# An antibody Fv against silkworm TDRD12

A lysine on a loop of TDRD12, a putative ATP-dependent RNA helicase from Bombyx mori, was the most distinctive residue of this site. It offered a binder a positive charge to pair with, a long side chain to pack against and a backbone available for hydrogen bonding.

Target sequence: LSKPKICWSQNKNTVKLKILIAGIEDYKLKIEDRAVAFSANHCDVEYGFKLELYGVVDVNKSRHSNKGQYVLVTMTKLMCRNWLALT

Starting Fv: VH: QVQLVQSGAEVKKPGASVKVSCKAFGYTFTGHWMHWVRQAPGQGLEWVGMINPNEGYTKYAQKFQGRVTMTRDTSISTAYMELSRLRSDDTAVYYCARWEEDWNFGAFDVWGQGTMVTVSS VL: DIQMTQSPSSVSASVGDRVTIACRASQDIESYLNWYQQRPGKAPQLLIYASSSLQSGVPSRFSGSGSGTDFTLTINSLQPEDFATYYCQQSEKFPYTFGGGTKLEIK

Co-folded model of the target and the binder:
Amino acid sequence: LSKPKICWSQNKNTVKLKILIAGIEDYKLKIEDRAVAFSANHCDVEYGFKLELYGVVDVNKSRHSNKGQYVLVTMTKLMCRNWLALT
Amino acid sequence: QVQLVQSGAEVKKPGASVKVSCKAFGYTFTGHWMHWVRQAPGQGLEWVGMINPNEGYTKYAQKFQGRVTMTRDTSISTAYMELSRLRSDDTAVYYCARWEEDWNFGAFDVWGQGTMVTVSS
Amino acid sequence: DIQMTQSPSSVSASVGDRVTIACRASQDIESYLNWYQQRPGKAPQLLIYASSSLQSGVPSRFSGSGSGTDFTLTINSLQPEDFATYYCQQSEKFPYTFGGGTKLEIK
């Protein structure tokens, strides 16, 4: 199971995660209050990961979308403060 | 200065193929995705497809699937779009455009001058 | 695919006028909306990205606003070089789609 490259950024209200797989057609992404899980089958390679997040996110105000060049995950923090790390 | 320079106008008959080039200047060619957008006379903009010039990965709009091939030559910083089995409704100006991102906000910040492709019998 | 609807399809105005152009998305695109200007016979040029951020070199008479589904491009004090066709484009979800364009004509 291959782990895609990821990068992330934040402000006090949000955490954004880029999952660097281009041209993906289908993927599964689950956001939980302290975890995010990703899986996809792309170009005959199975990708996946689960991250245990540093802080708590508001699942109902979090979203994700296929940007073509990557998948973007936007997670709203439950507590408006900077995280020391993604995980 | 960042610039995209495209090959010259083409006149083709139905059923032929055309290959348009787009040479990049003033930036690291492999650092940005290249897209192709066309515009029929008097019409709006229509996305054709994109290529990652570093890896060569391509994705095409469904209506062009099977007729378009996008390639690149990194040694000369040039992207190519080839469209086969041309028909009269492929008559359009074809643009290459660089996709630039401000971390998550992307846009076509630089466009080639356009290549007119005319398909007529 | 996300459909982008521009209105009006054309507008006539005079130099010095203030013009607004609307763009509506078929679903929530947050602020992932770009505006391009295309002068006759020329390639499009980026004016505004992220709904309201001016591209470098674009005059301050251009401004963008909106989020969600409704967006506006405003041109204050029109200049002769502003008579062109304007396109919006969403970048929320692939494939990126354009509005049908708004042609700004001299009155």

All structures and binding outcomes here were predicted by computer, not measured. Binder residues carry H: for the heavy chain or L: for the light chain, and target residues have no prefix. Numbering is sequential along each chain and follows no antibody scheme. Each mutant was made from, and compared with, the incumbent, meaning the best design up to that point.

## 1. H:tryptophan 103 to threonine and L:glutamate 92 to tryptophan

H:Trp103, in CDR-H3, lay against the strand residues Cys7, Trp8, Ser9, Lys16 and Lys18, with a backbone hydrogen bond to Lys18. L:Glu92, in CDR-L3, formed a salt bridge with the loop lysine, Lys67, and backbone hydrogen bonds to Ser65 and Lys67.

Introducing both mutations was predicted to lower binding sharply, and the start remained the incumbent. The Fv could not be placed reliably on the target. Losing either the broad aromatic surface or the charge pair might have been responsible.

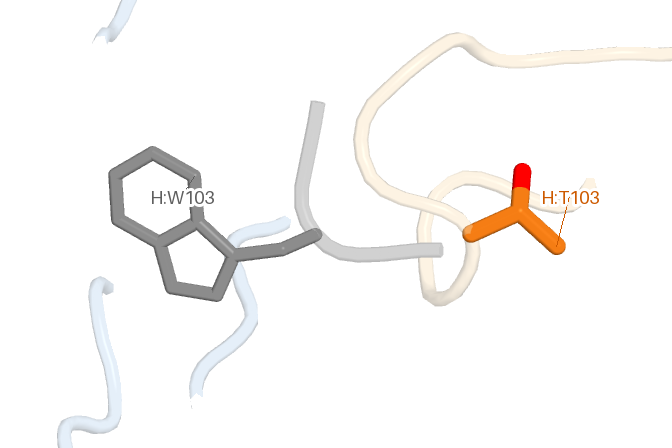
H:tryptophan 103 to threonine, with the old binder laid onto the new pose; close-ups show the old side chain in gray, the new one in orange and any target residues in blue. These views use one predicted model apiece and draw its polar contacts as dashes; the text follows the consensus of the predictions, so the two can differ.

## 2. H:tryptophan 99 to asparagine and L:tyrosine 32 to tryptophan

H:Trp99, in CDR-H3, rested on Gln69, while L:Tyr32, in CDR-L1, leaned on Lys67.

I'd call this pair a heavy loser for predicted binding, and it was dropped. No trustworthy pose emerged. A larger ring may have crowded Lys67, or asparagine may have covered Gln69 poorly, but neither mutation was tested alone.

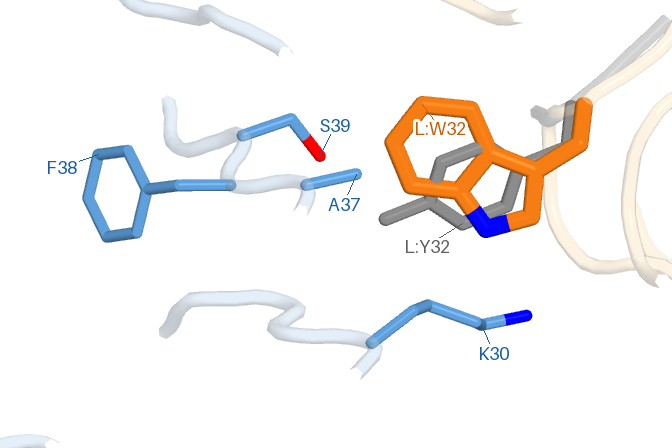
L:tyrosine 32 to tryptophan, with the old binder overlaid on the new pose and target Lys30, Ala37, Phe38 and Ser39 drawn.

## 3. L:glutamate 92 to glutamine

This mutation kept the size of L:Glu92 but removed the charge that paired with Lys67.

The predicted effect on binding was essentially null, and the incumbent stayed. The Fv adopted a different pose, in which L:Gln92 made a backbone hydrogen bond to Arg34. The tie therefore said little about the salt bridge's value at the original site.

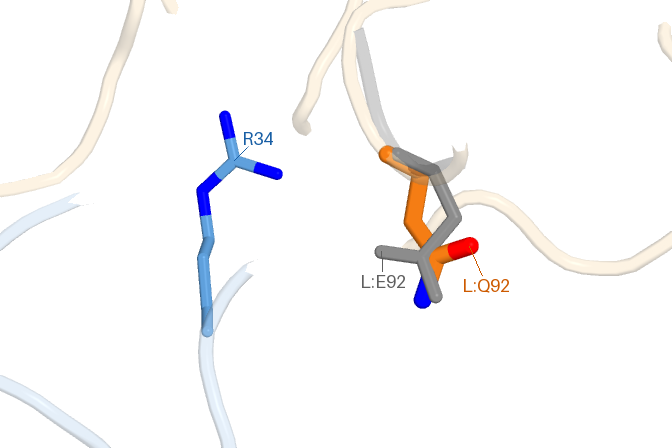
L:glutamate 92 to glutamine beside target Arg34, with the old binder overlaid on the new pose.

## 4. L:glutamate 92 to aspartate and L:lysine 93 to tryptophan

L:Glu92 engaged Ser65 and Lys67, whereas its CDR-L3 neighbor L:Lys93 only grazed Asn66 and Lys67.

Under these mutations, the modelled interface became slightly stronger, and the mutant became the incumbent. L:Asp92 formed salt bridges with both Arg63 and Lys67, kept the backbone bonds and added a hydrogen bond to Ser65. L:Trp93 settled against Ser65 and Asn66.

Elsewhere, H:Tyr57 lost its hydrogen bond to the Gly23 backbone, and L:Asp28 lost its salt bridge with Arg63. That trade may explain the small size of the gain, which could not be assigned to either mutation.

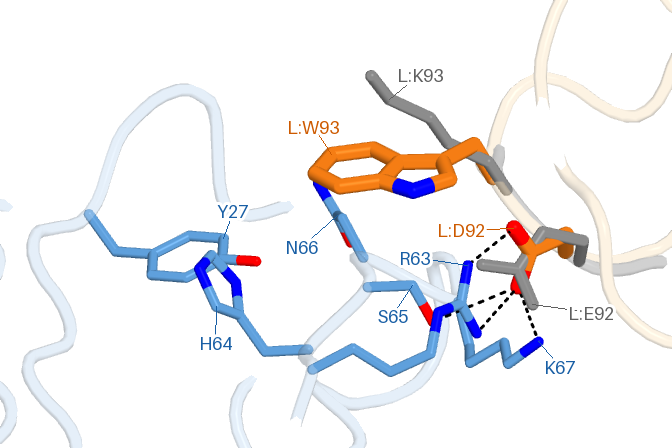
L:glutamate 92 to aspartate and L:lysine 93 to tryptophan, with target Tyr27 and Arg63 through Lys67.

## 5. H:tryptophan 33 to lysine and L:aspartate 92 to glutamate

H:Trp33, in CDR-H1, covered Ala22 and Gln69 and hydrogen-bonded to the latter. L:Asp92 bridged Arg63 and Lys67.

Introducing the pair lowered predicted binding steeply, and neither was kept. The pose was too uncertain to interpret. Since glutamate at L:92 had been compatible with the starting interface, suspicion fell on replacing the aromatic ring with a flexible, charged chain.

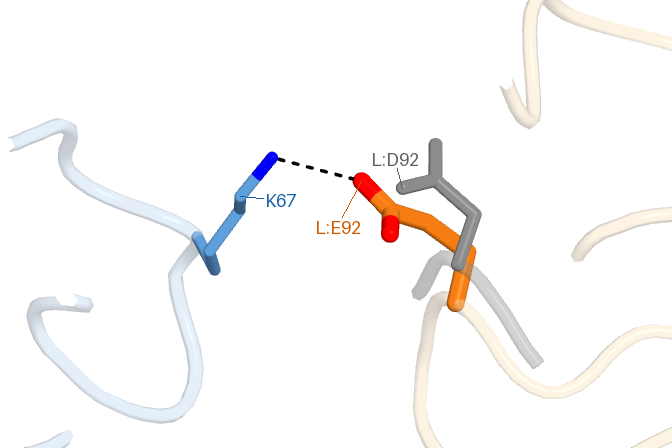
L:aspartate 92 to glutamate near target Lys67, with the old binder overlaid on the new pose.

## 6. H:lysine 59 to asparagine

H:Lys59, in CDR-H2, formed a salt bridge with Glu25, an acidic loop residue in a largely basic site.

I'd call this mutation a loser for computed binding by a wide margin, and the incumbent stood. No dependable pose was found. Asparagine is shorter and uncharged, so the loss of the Glu25 pairing was the likely cause.

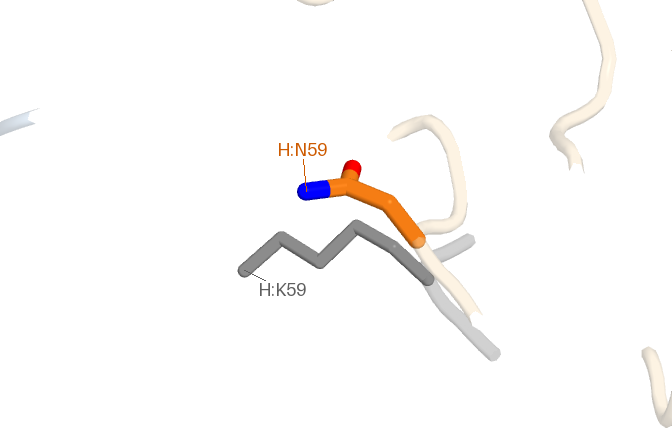
H:lysine 59 to asparagine, with the old binder overlaid on the new pose.

## 7. L:glutamate 30 to lysine

L:Glu30, in CDR-L1, lay along Arg63 and paired with its charge.

The predicted effect on binding was strongly unfavorable, so glutamate stayed. The mutant had no well-defined placement. Reversing the charge probably turned attraction to Arg63 into repulsion.

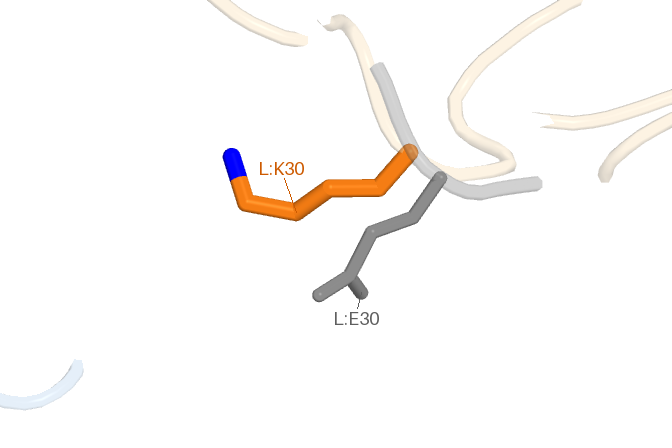
L:glutamate 30 to lysine, with the old binder overlaid on the new pose.

## 8. H:tryptophan 33 to aspartate

H:Trp33, the ring against Ala22 and Gln69, was this time replaced alone.

Under this mutation, the modelled interface became far weaker, and tryptophan was retained. The pose again could not be trusted. With both a basic and an acidic replacement faring badly, the position seemed to need the ring's packing more than a charge of either sign.

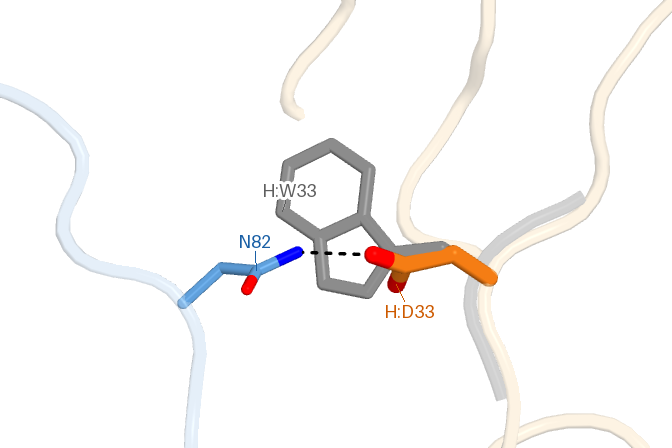
H:tryptophan 33 to aspartate near target Asn82, with the old binder overlaid on the new pose.

## 9. H:methionine 50 to tryptophan

H:Met50, in CDR-H2, sat against Gly68.

Introducing tryptophan was predicted to raise binding greatly, and this mutant became the incumbent. H:Trp50 reached Gly23 as well as Gly68. Glycines leave their backbone exposed, and a flat indole plausibly covered these two loops better than a slender methionine. The gain came even though H:Trp33 lost its hydrogen bond to Gln69 and L:Phe94 its packing against Lys67.

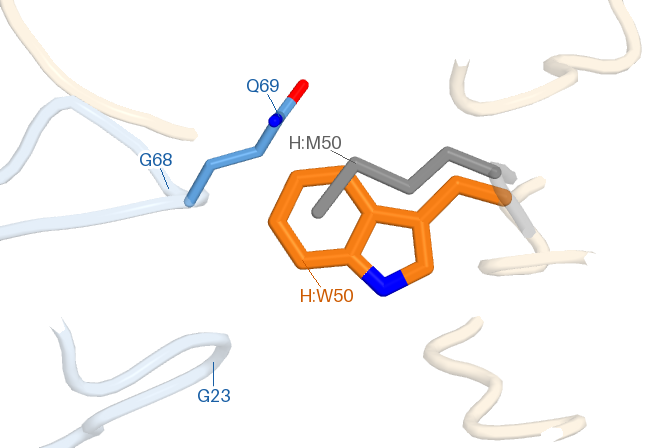
H:methionine 50 to tryptophan, with target Gly23, Gly68 and Gln69.

## 10. H:lysine 59 to leucine

In the new incumbent, H:Lys59 touched Gly23 besides pairing with Glu25.

I'd call leucine a loser for predicted binding, and it was not carried forward. The pose changed, and H:Leu59 found no consistent partner. Neither a polar nor a hydrophobic neutral residue had matched lysine, suggesting that its positive charge mattered.

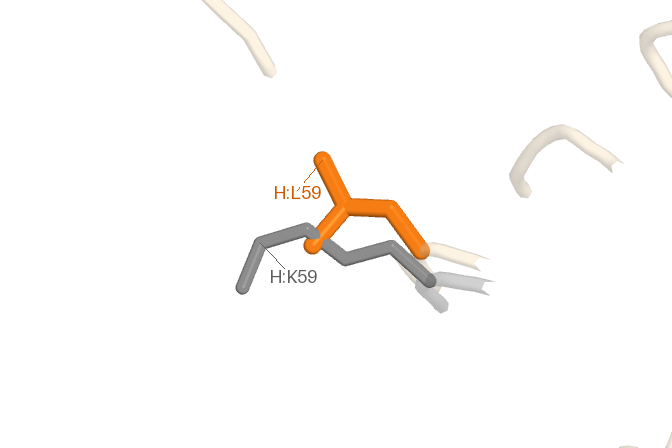
H:lysine 59 to leucine, with the old binder overlaid on the new pose.

## 11. H:asparagine 104 to aspartate and L:serine 91 to glutamine

H:Asn104, in CDR-H3, only brushed Lys16, Lys18, Lys67, Tyr70 and Leu72. L:Ser91, in CDR-L3, hydrogen-bonded to Lys67 through its backbone.

The computed effect on binding was favorable, and both mutations entered the incumbent. H:Asp104 formed a salt bridge with Lys16 and rested on Leu72, while L:Gln91 kept the backbone bond. L:Phe94 regained its packing against Lys67 but lost that against Asn66. An acid among lysines was a plausible source of the gain, although no mutant separated the two changes.

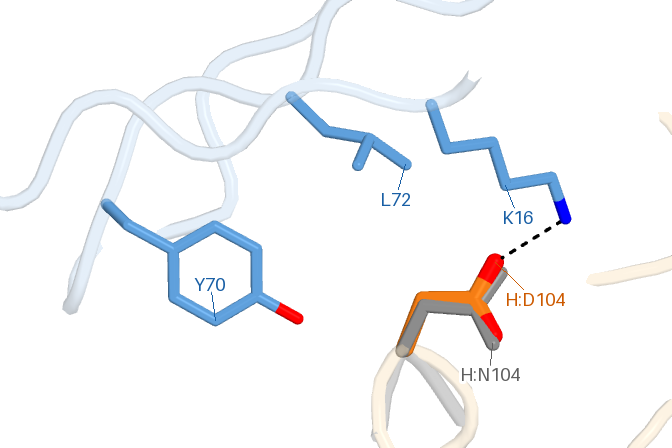
H:asparagine 104 to aspartate, with target Lys16, Tyr70 and Leu72.

## 12. L:tyrosine 32 to isoleucine and L:tryptophan 93 to histidine

L:Tyr32 flanked Lys67, and L:Trp93 covered Ser65 and Asn66.

Under these mutations, the predicted interface became much weaker, and the incumbent held. Both smaller side chains made only glancing contact. L:Asp92 also lost its salt bridge and backbone bond to Lys67 and a hydrogen bond to Ser65. New contacts from H:Trp50, H:Tyr57 and H:Asp104 did not compensate. One or both large rings may have helped hold the neighboring polar network in place.

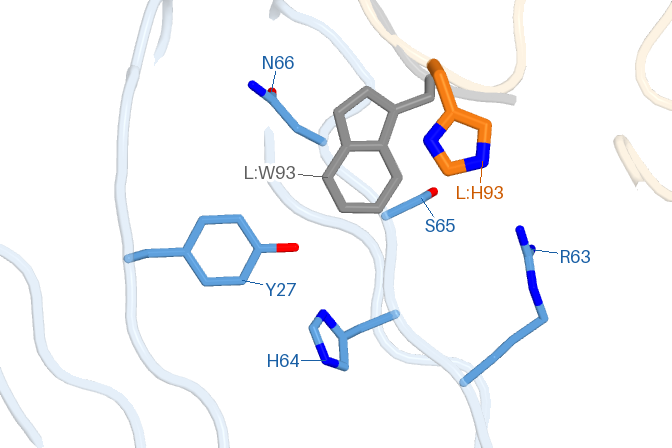
L:tryptophan 93 to histidine, with target Tyr27 and Arg63 through Asn66.

## 13. L:aspartate 92 to threonine and L:tryptophan 93 to glutamine

L:Asp92 paired with Arg63 and Lys67 and hydrogen-bonded to Ser65, while L:Trp93 lay over Ser65 and Asn66.

Introducing these mutations lowered predicted binding, and both were discarded. L:Thr92 kept only a backbone bond to Ser65, and L:Gln93 scarcely reached the target. L:Tyr32 and L:Phe94 slipped off Lys67, although hydrogen bonds appeared elsewhere, including one from L:Tyr32 to Lys16. Lost charge pairing, reduced packing or both probably accounted for the decline.

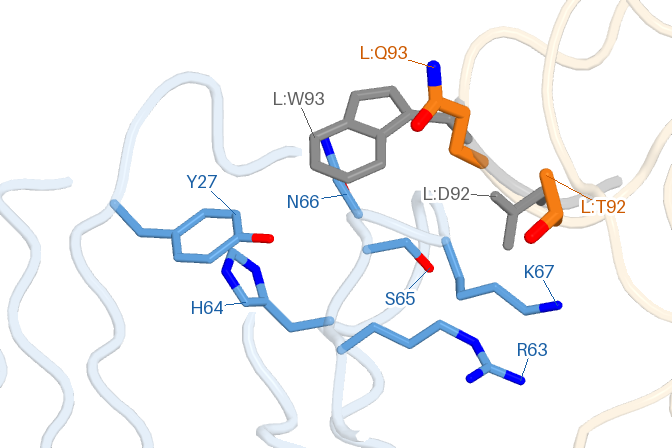
L:aspartate 92 to threonine and L:tryptophan 93 to glutamine, with target Tyr27 and Arg63 through Lys67.

## 14. H:tryptophan 99 to leucine

By this stage, H:Trp99 made only marginal contact with Gln69.

I'd call leucine about neutral for predicted binding, and the incumbent was unchanged. H:Leu99 nestled against Gln69, which gained hydrogen bonds from H:Glu101 and L:Tyr96. However, H:Glu101 lost its contacts with Tyr70, and L:Asp92 its backbone bond to Lys67. The gains and losses apparently cancelled.

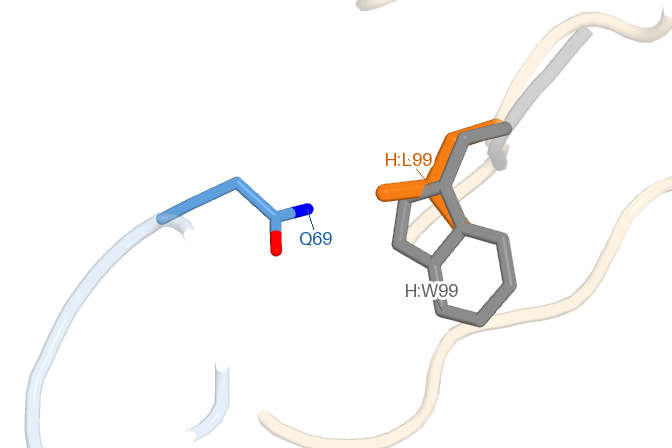
H:tryptophan 99 to leucine, with target Gln69.

## What the predictions favored

Mutant 11 was the best overall, with a confidently modelled interface and predicted binding far better than the start's. It differed from the start in carrying H:Trp50, H:Asp104, L:Gln91, L:Asp92 and L:Trp93.

Its sequence: VH: QVQLVQSGAEVKKPGASVKVSCKAFGYTFTGHWMHWVRQAPGQGLEWVGWINPNEGYTKYAQKFQGRVTMTRDTSISTAYMELSRLRSDDTAVYYCARWEEDWDFGAFDVWGQGTMVTVSS VL: DIQMTQSPSSVSASVGDRVTIACRASQDIESYLNWYQQRPGKAPQLLIYASSSLQSGVPSRFSGSGSGTDFTLTINSLQPEDFATYYCQQQDWFPYTFGGGTKLEIK

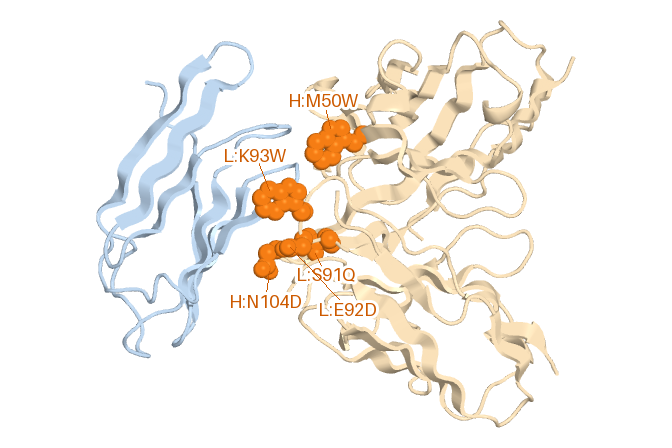
The whole final complex, with the target in pale blue, the binder in pale orange and side chains that differ from the start as orange spheres.

The predictions favored acids facing the target's basic residues: L:Glu30 at Arg63, L:Asp92 between Arg63 and Lys67, and H:Asp104 at Lys16. Opposite Glu25, they favored the positive H:Lys59.

They also favored large aromatics, with H:Trp33 and H:Trp50 over the Ala22 and Gly68 loops, H:Trp103 across the strands, and L:Trp93 on Ser65 and Asn66. L:Tyr32, L:Phe94 and L:Tyr96 surrounded Lys67. Single mutations supported the choices at H:33, H:50, H:59 and L:30, while the rest depended on paired mutations or contacts alone. H:99 accepted leucine as readily as tryptophan.

The changes to avoid, by these predictions, were a positive charge at L:30, a neutral residue at H:59, a charged residue at H:33, and smaller side chains in place of the closely packed rings.